User: The target is the MPN domain of the UPF0758 protein Swol_1642 from Syntrophomonas wolfei subsp. wolfei.

Target sequence: IIKSPEDVQEAVRELAMEEMRHYDREHFRVLYLDRKGGLITMQDISIGGLHSSIVHPREVFKTAVKKSAASMILVHNHPSGDPTPSQEDIEITRRLIEAGKIMGIEILDHVIIGEINYCSLKARGLI

Starting minibinder: RMSPEEVDRRAREAYARAARRKPALARVSPERREELLGHGRFALRLLQEEVTDEDVVRFFAHAL

The two are predicted to dock like this:
Amino acid sequence: IIKSPEDVQEAVRELAMEEMRHYDREHFRVLYLDRKGGLITMQDISIGGLHSSIVHPREVFKTAVKKSAASMILVHNHPSGDPTPSQEDIEITRRLIEAGKIMGIEILDHVIIGEINYCSLKARGLI
Amino acid sequence: RMSPEEVDRRAREAYARAARRKPALARVSPERREELLGHGRFALRLLQEEVTDEDVVRFFAHAL
């Protein structure tokens, strides 16, 4: 099946649910996309914590520049099973969006994976 | 450690190299060119030794 950019984002959410819903630690993952919305690569930035001192813009954007990504999707899981975003999740996301605006690299969404469902920060109007 | 002047020089050189690869970069408006240069300067300041000049050239070439 040939996929449009919107189909890629939907597929990302579905695959993230399948893969990450049962992880016993937090994984902060970035999917790097080309200008057509195609997946270039993905990378776990951290495992075990999402404090701003651990998720650093330098590490996120290093791969984006090296692979010439046009955009990114952020994904992480909550081992509790509850995909409700914390204040830290929101603050980290907004900080990354700000850096992305300065670099011309768009962050399309941050998806938080719970056990049975997920939370899209963009759909919630939080970003 | 790079001075603002060195960052600007590296960004402008990388842009010129990218424009040889992708001529559309030479035809953008002056305002758009400065915006793109700003993207490159920020990338160089944030990433410093982690990115090469070739990385920045490719970064500009994919901006359009």

Advisor: All structures here are computed predictions, and each effect is judged from the modelled interface rather than measured.

User: The first mutant changes the binder with A43->L and D55->E. What happens?

Advisor: A43, in helix 3, only grazes target V65 and M103, while D55, in helix 4, forms a salt bridge with target K66. The pair is predicted to diminish binding sharply, so the starting design remains the template for further replacements. No reliable bound arrangement emerges. Leucine may crowd a tight space, or the longer glutamate may misplace the charge, but their effects cannot be separated.

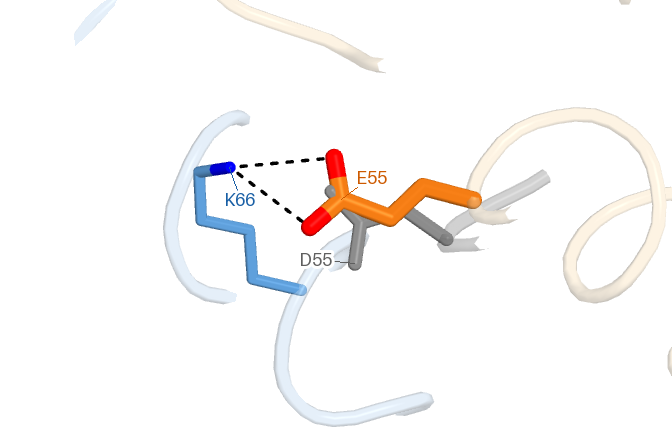
Binder D55->E is shown near target K66, with the old side chain gray, the new one orange and target residues blue. Dashes in these pictures mark polar contacts in a single prediction; a bond that most other predictions lack is treated as absent in the text.

User: What about E50->Y, in the loop between helices 3 and 4?

Advisor: E50 rests against target K62, pairs with its charge and makes a backbone hydrogen bond to target K66. By the model, this mutant is much less likely to bind, and it is set aside. Its position on the target is uncertain. Tyrosine removes a negative charge and puts a bulky ring beside basic residues, and either could be costly.

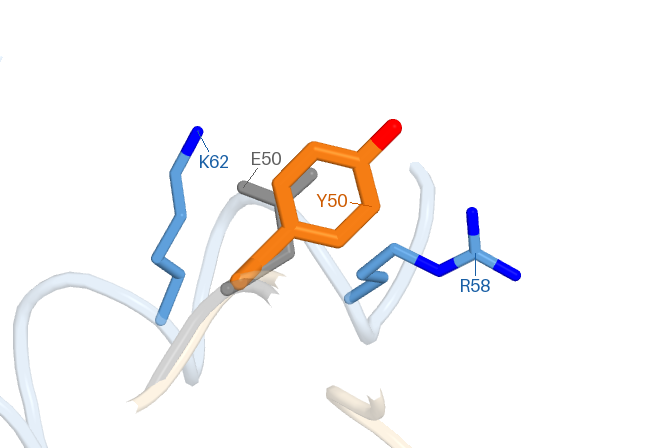
Binder E50->Y is shown with target R58 and K62.

User: How does H62->N fare?

Advisor: H62, in helix 4, lies against target S68. Predicted binding is essentially unchanged, and the template keeps histidine. Asparagine still touches S68 and adds a hydrogen bond to it, plus a backbone hydrogen bond to target R35. Such bonds may do little more than replace those made with water.

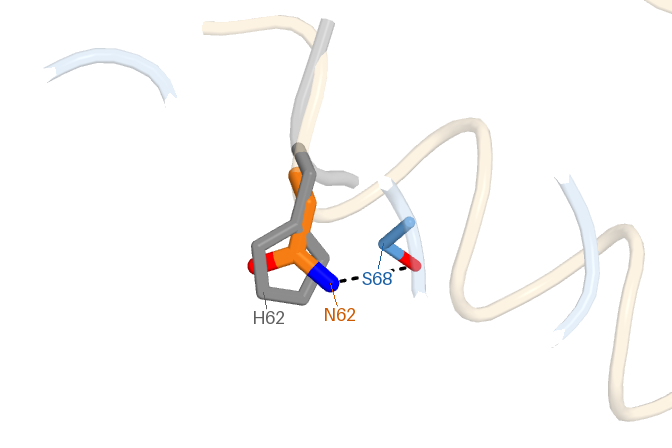
Binder H62->N appears beside target S68.

User: And L46->K together with F59->V?

Advisor: L46, in helix 3, contacts target R58 and F61, and F59, in helix 4, contacts target V65 and I105. The model makes this mutant far less likely to bind, so neither replacement is kept. It has no dependable placement. Lysine brings positive charge toward an arginine, and valine offers less nonpolar surface than phenylalanine, so either or both may be responsible.

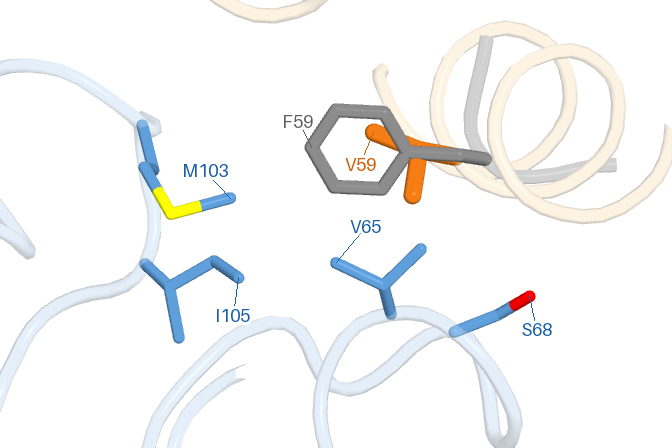
Binder F59->V is drawn with target V65, S68, M103 and I105.

User: What does F42->W do?

Advisor: F42, in helix 3, sits against target I102 and M103. The replacement is predicted to diminish binding, and phenylalanine stays. Tryptophan touches I102 but loses M103, while binder A43 gains contact with target V65 and binder L46 with M103. The larger ring seems to shift how the helix sits, and the new contacts apparently do not compensate.

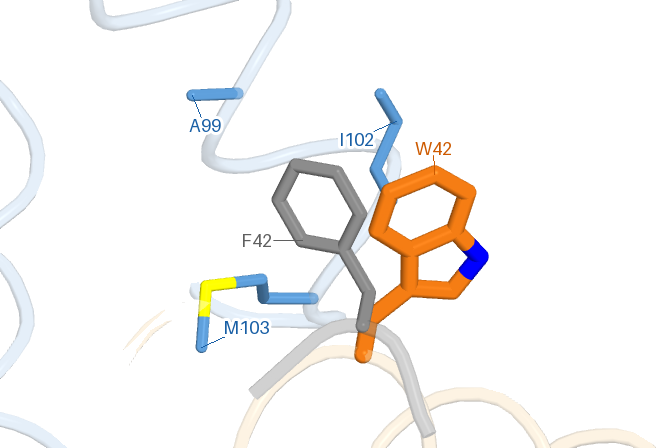
Binder F42->W is shown with target A99, I102 and M103.

User: Suppose D55->E is combined with F59->A.

Advisor: D55 supplies the salt bridge to target K66, and F59 covers target V65 and I105. This combination is predicted to diminish binding greatly and is dropped. The model cannot place it with confidence. Losing the ring plausibly leaves a nonpolar patch uncovered, although the glutamate could also contribute.

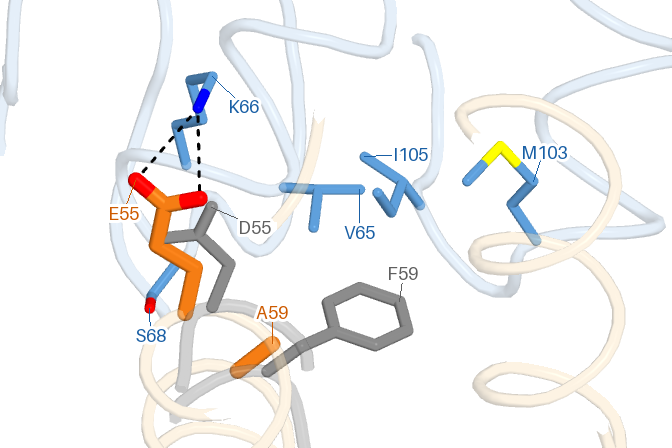
Binder F59->A and D55->E appear with target V65, K66, S68, M103 and I105.

User: What comes of L46->I?

Advisor: L46 leans on target R58 and F61. By the model, the mutant is about as likely to bind as the template, which retains leucine. Isoleucine only brushes R58 and no longer contacts F61, suggesting that this position tolerates looser packing from a similar nonpolar side chain.

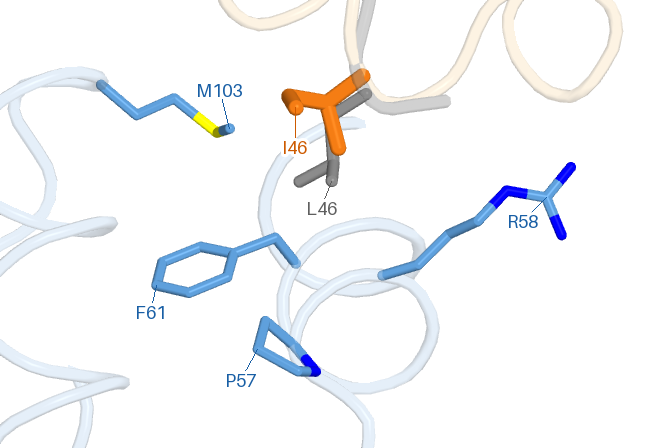
Binder L46->I is drawn with target P57, R58, F61 and M103.

User: How about E50->W?

Advisor: E50 has its packing and salt bridge with target K62 and its backbone hydrogen bond to target K66. Tryptophan makes binding much less likely in the model, so the template is unchanged. No convincing complex is predicted. As with tyrosine, a large, uncharged ring seems a poor match for this basic edge of the site.

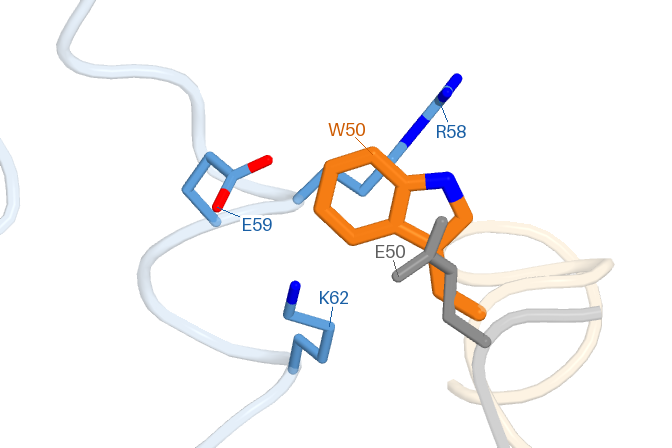
Binder E50->W is shown with target R58, E59 and K62.

User: What is the prediction for F59->Y?

Advisor: F59 presses against target V65 and I105. Tyrosine is predicted to diminish binding and is not adopted. The arrangement is too uncertain for contacts to be assigned. The only addition is a hydroxyl, which may be hard to accommodate against nonpolar side chains that offer it no hydrogen bond.

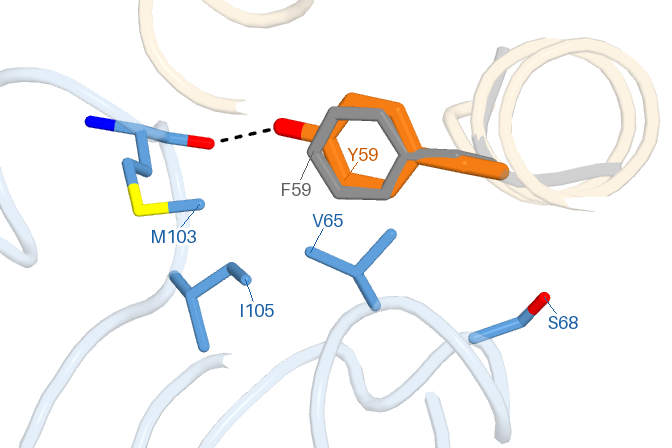
Binder F59->Y appears with target V65, S68, M103 and I105.

User: And A63->V, at the end of helix 4?

Advisor: A63 makes a backbone hydrogen bond to target R35. The mutant is less likely to bind, by the model, so alanine remains. There is no trustworthy bound structure to inspect. Valine branches close to the backbone and favors helices less than alanine does, so it may disturb the geometry of that bond.

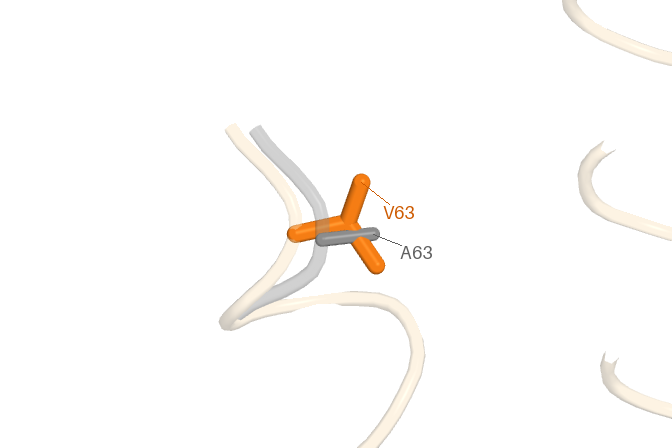
Binder A63->V is shown with no target residue close enough to be drawn.

User: What happens with E49->D and E50->D together?

Advisor: In the binder's loop, E49 has no consistent target contact, while E50 engages target K62 and K66. The pair is predicted to boost binding, and this mutant becomes the template. D49 also lacks a steady partner. D50 keeps the packing against K62 and the backbone hydrogen bond to K66, but its salt bridge is now with target R58, and it sits near the like charge of target E59. The new pairing may outweigh that repulsion, though neither replacement can be credited alone.

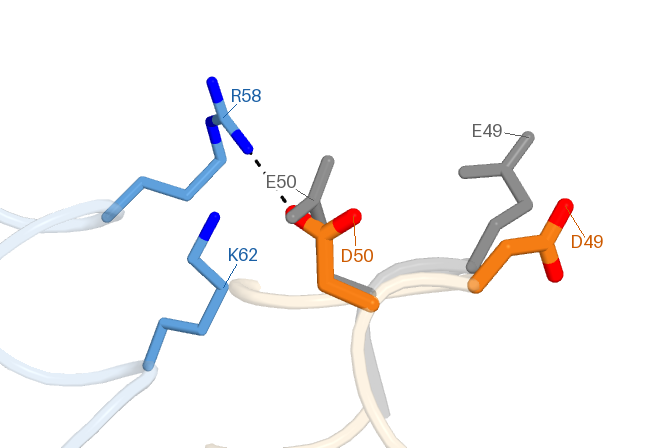
Binder E50->D and E49->D are drawn with target R58 and K62.

User: On that template, what does L64->Q do?

Advisor: L64, the binder's C-terminal residue, forms a backbone hydrogen bond to target R35. Glutamine is predicted to diminish binding substantially, so leucine is retained. Q64 touches R35 without that bond, and binder D55 loses its packing against target K66. Helix 4 may settle differently, but these changes do not clearly explain so large an effect.

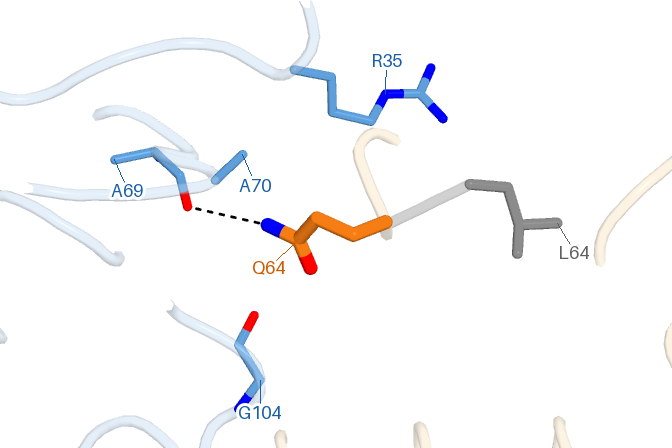
Binder L64->Q is shown with target R35, A69, A70 and G104.

User: What about D50->L?

Advisor: D50 forms a salt bridge with target R58, lies near target E59 and contacts target K62 and K66. By the model, leucine makes binding less likely, and aspartate stays. L50 lies against R58 and K62 and preserves the backbone hydrogen bond to K66, but cannot form a salt bridge. Negative charge therefore seems worth more here than nonpolar contact, even with E59 nearby.

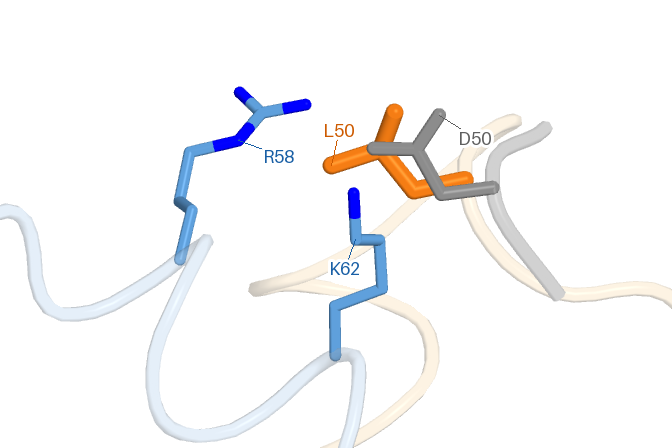
Binder D50->L appears beside target R58 and K62.

User: How does F59->W turn out?

Advisor: F59 touches target V65 and I105. This mutant is more likely to bind, by the model, so W59 joins D49 and D50 in the template. Tryptophan keeps both contacts and also reaches target S68 and M103. Elsewhere, binder D55 loses packing against target K66, and binder L64 loses its backbone hydrogen bond to target R35. The broader ring probably makes up for this by covering more of a mostly nonpolar patch, without tyrosine's projecting hydroxyl.

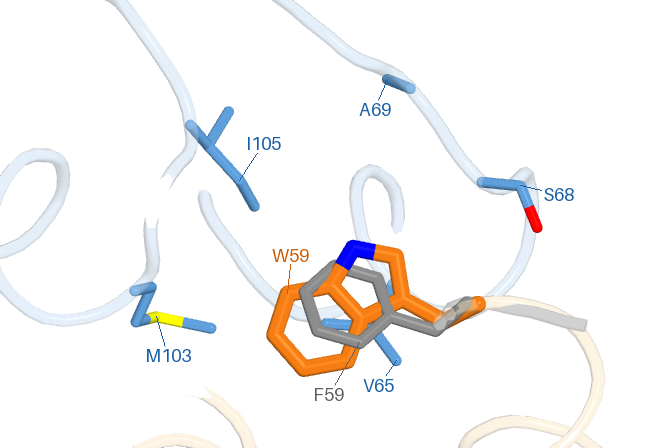
Binder F59->W is drawn with target V65, S68, A69, M103 and I105.

User: What does H39->D do in helix 3?

Advisor: H39 rests on target M103 and G104. Aspartate is predicted to diminish binding severely and is discarded. The model finds no secure placement. A short, charged side chain may cover these residues poorly, and they lie at the C-terminal end of a target helix, where backbone carbonyls tend to disfavor negative charge.

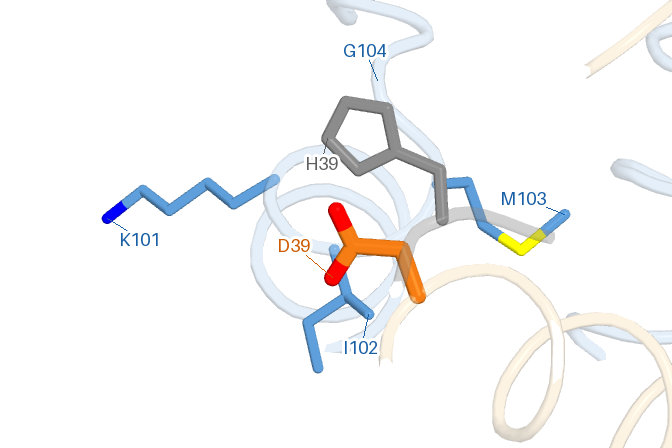
Binder H39->D is shown with target K101, I102, M103 and G104.

User: And H39->R?

Advisor: The template again has H39 against target M103 and G104. Arginine is predicted to boost binding strongly and is carried into the template. It touches the same two residues, while binder V51 gains contact with target K66. The contacts alone do not explain the size of the gain. Arginine's long chain may lie well along the methionine, and its positive charge may suit the helix end, which would also fit the aspartate result.

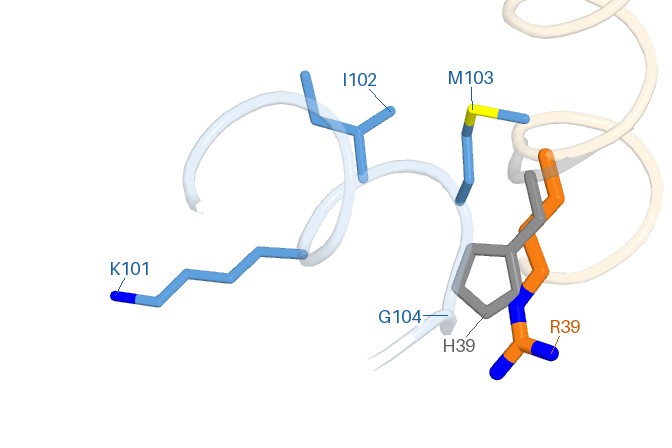
Binder H39->R is shown with target K101, I102, M103 and G104.

User: What is the effect of F42->V?

Advisor: In this template, F42 contacts target A99, I102 and M103. The mutant is far less likely to bind, by the model, so phenylalanine is kept. Valine touches I102 and M103 but misses A99. Binder L46 also loses target P57, and binder V51 loses target K66. Taken with the tryptophan result, this suggests a space that fits phenylalanine better than a smaller or larger side chain.

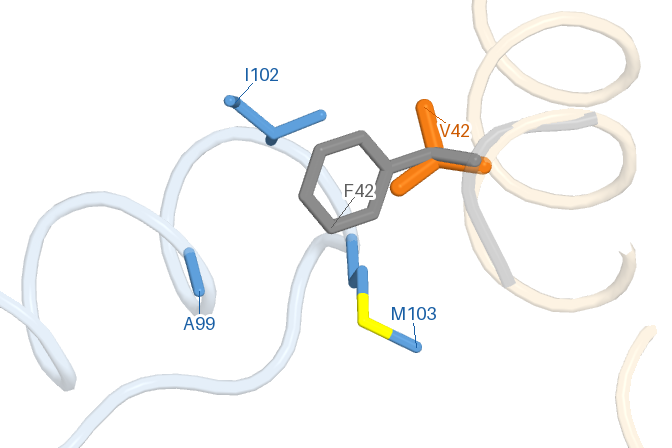
Binder F42->V appears with target A99, I102 and M103.

User: Which design comes out best overall, and what does this target want from a binder?

Advisor: The best design carries H39->R, E49->D, E50->D and F59->W. By the model, it is far more likely to bind than the starting design, and its interface is predicted with confidence.

Final sequence: RMSPEEVDRRAREAYARAARRKPALARVSPERREELLGRGRFALRLLQDDVTDEDVVRWFAHAL

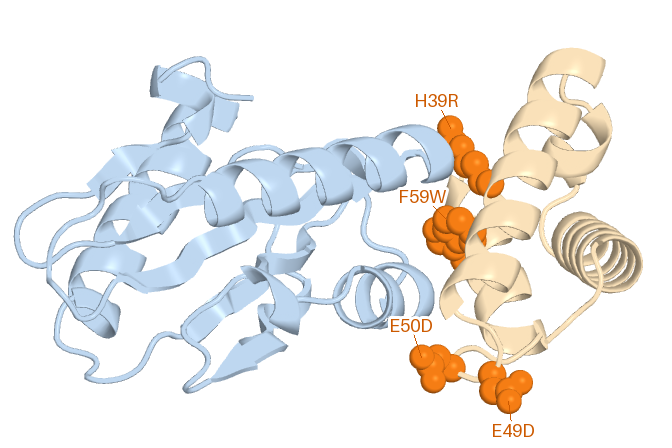
The whole final complex is shown with the target pale blue, the binder pale orange and side chains that differ from the start as orange spheres.

The predictions favor a nonpolar center with suitably charged edges. At the center, they prefer tryptophan at binder position 59, spanning target V65, S68, M103 and I105, and phenylalanine at 42, against target A99, I102 and M103. Binder L46 and L47 extend the packing across target R58 and F61. Isoleucine is tolerated at 46, while the role of L47 rests on its contacts alone.

At the edges, they favor arginine at binder position 39, over target M103 and G104, and an acidic residue at 50, near target R58 and K62, with aspartates at both 49 and 50 faring best. Binder D55 retains its salt bridge to target K66, though no mutant isolates its value. Binder H62 and A63 make backbone hydrogen bonds to target R35, and asparagine serves about equally well at 62.

In the binder, the predictions argue against aspartate at 39, valine or tryptophan at 42, aromatic residues or leucine at 50, tyrosine at 59, valine at 63 and glutamine at 64. Small residues at 59, leucine at 43, lysine at 46 and glutamate at 55 also look unfavorable, but that evidence comes only from paired replacements.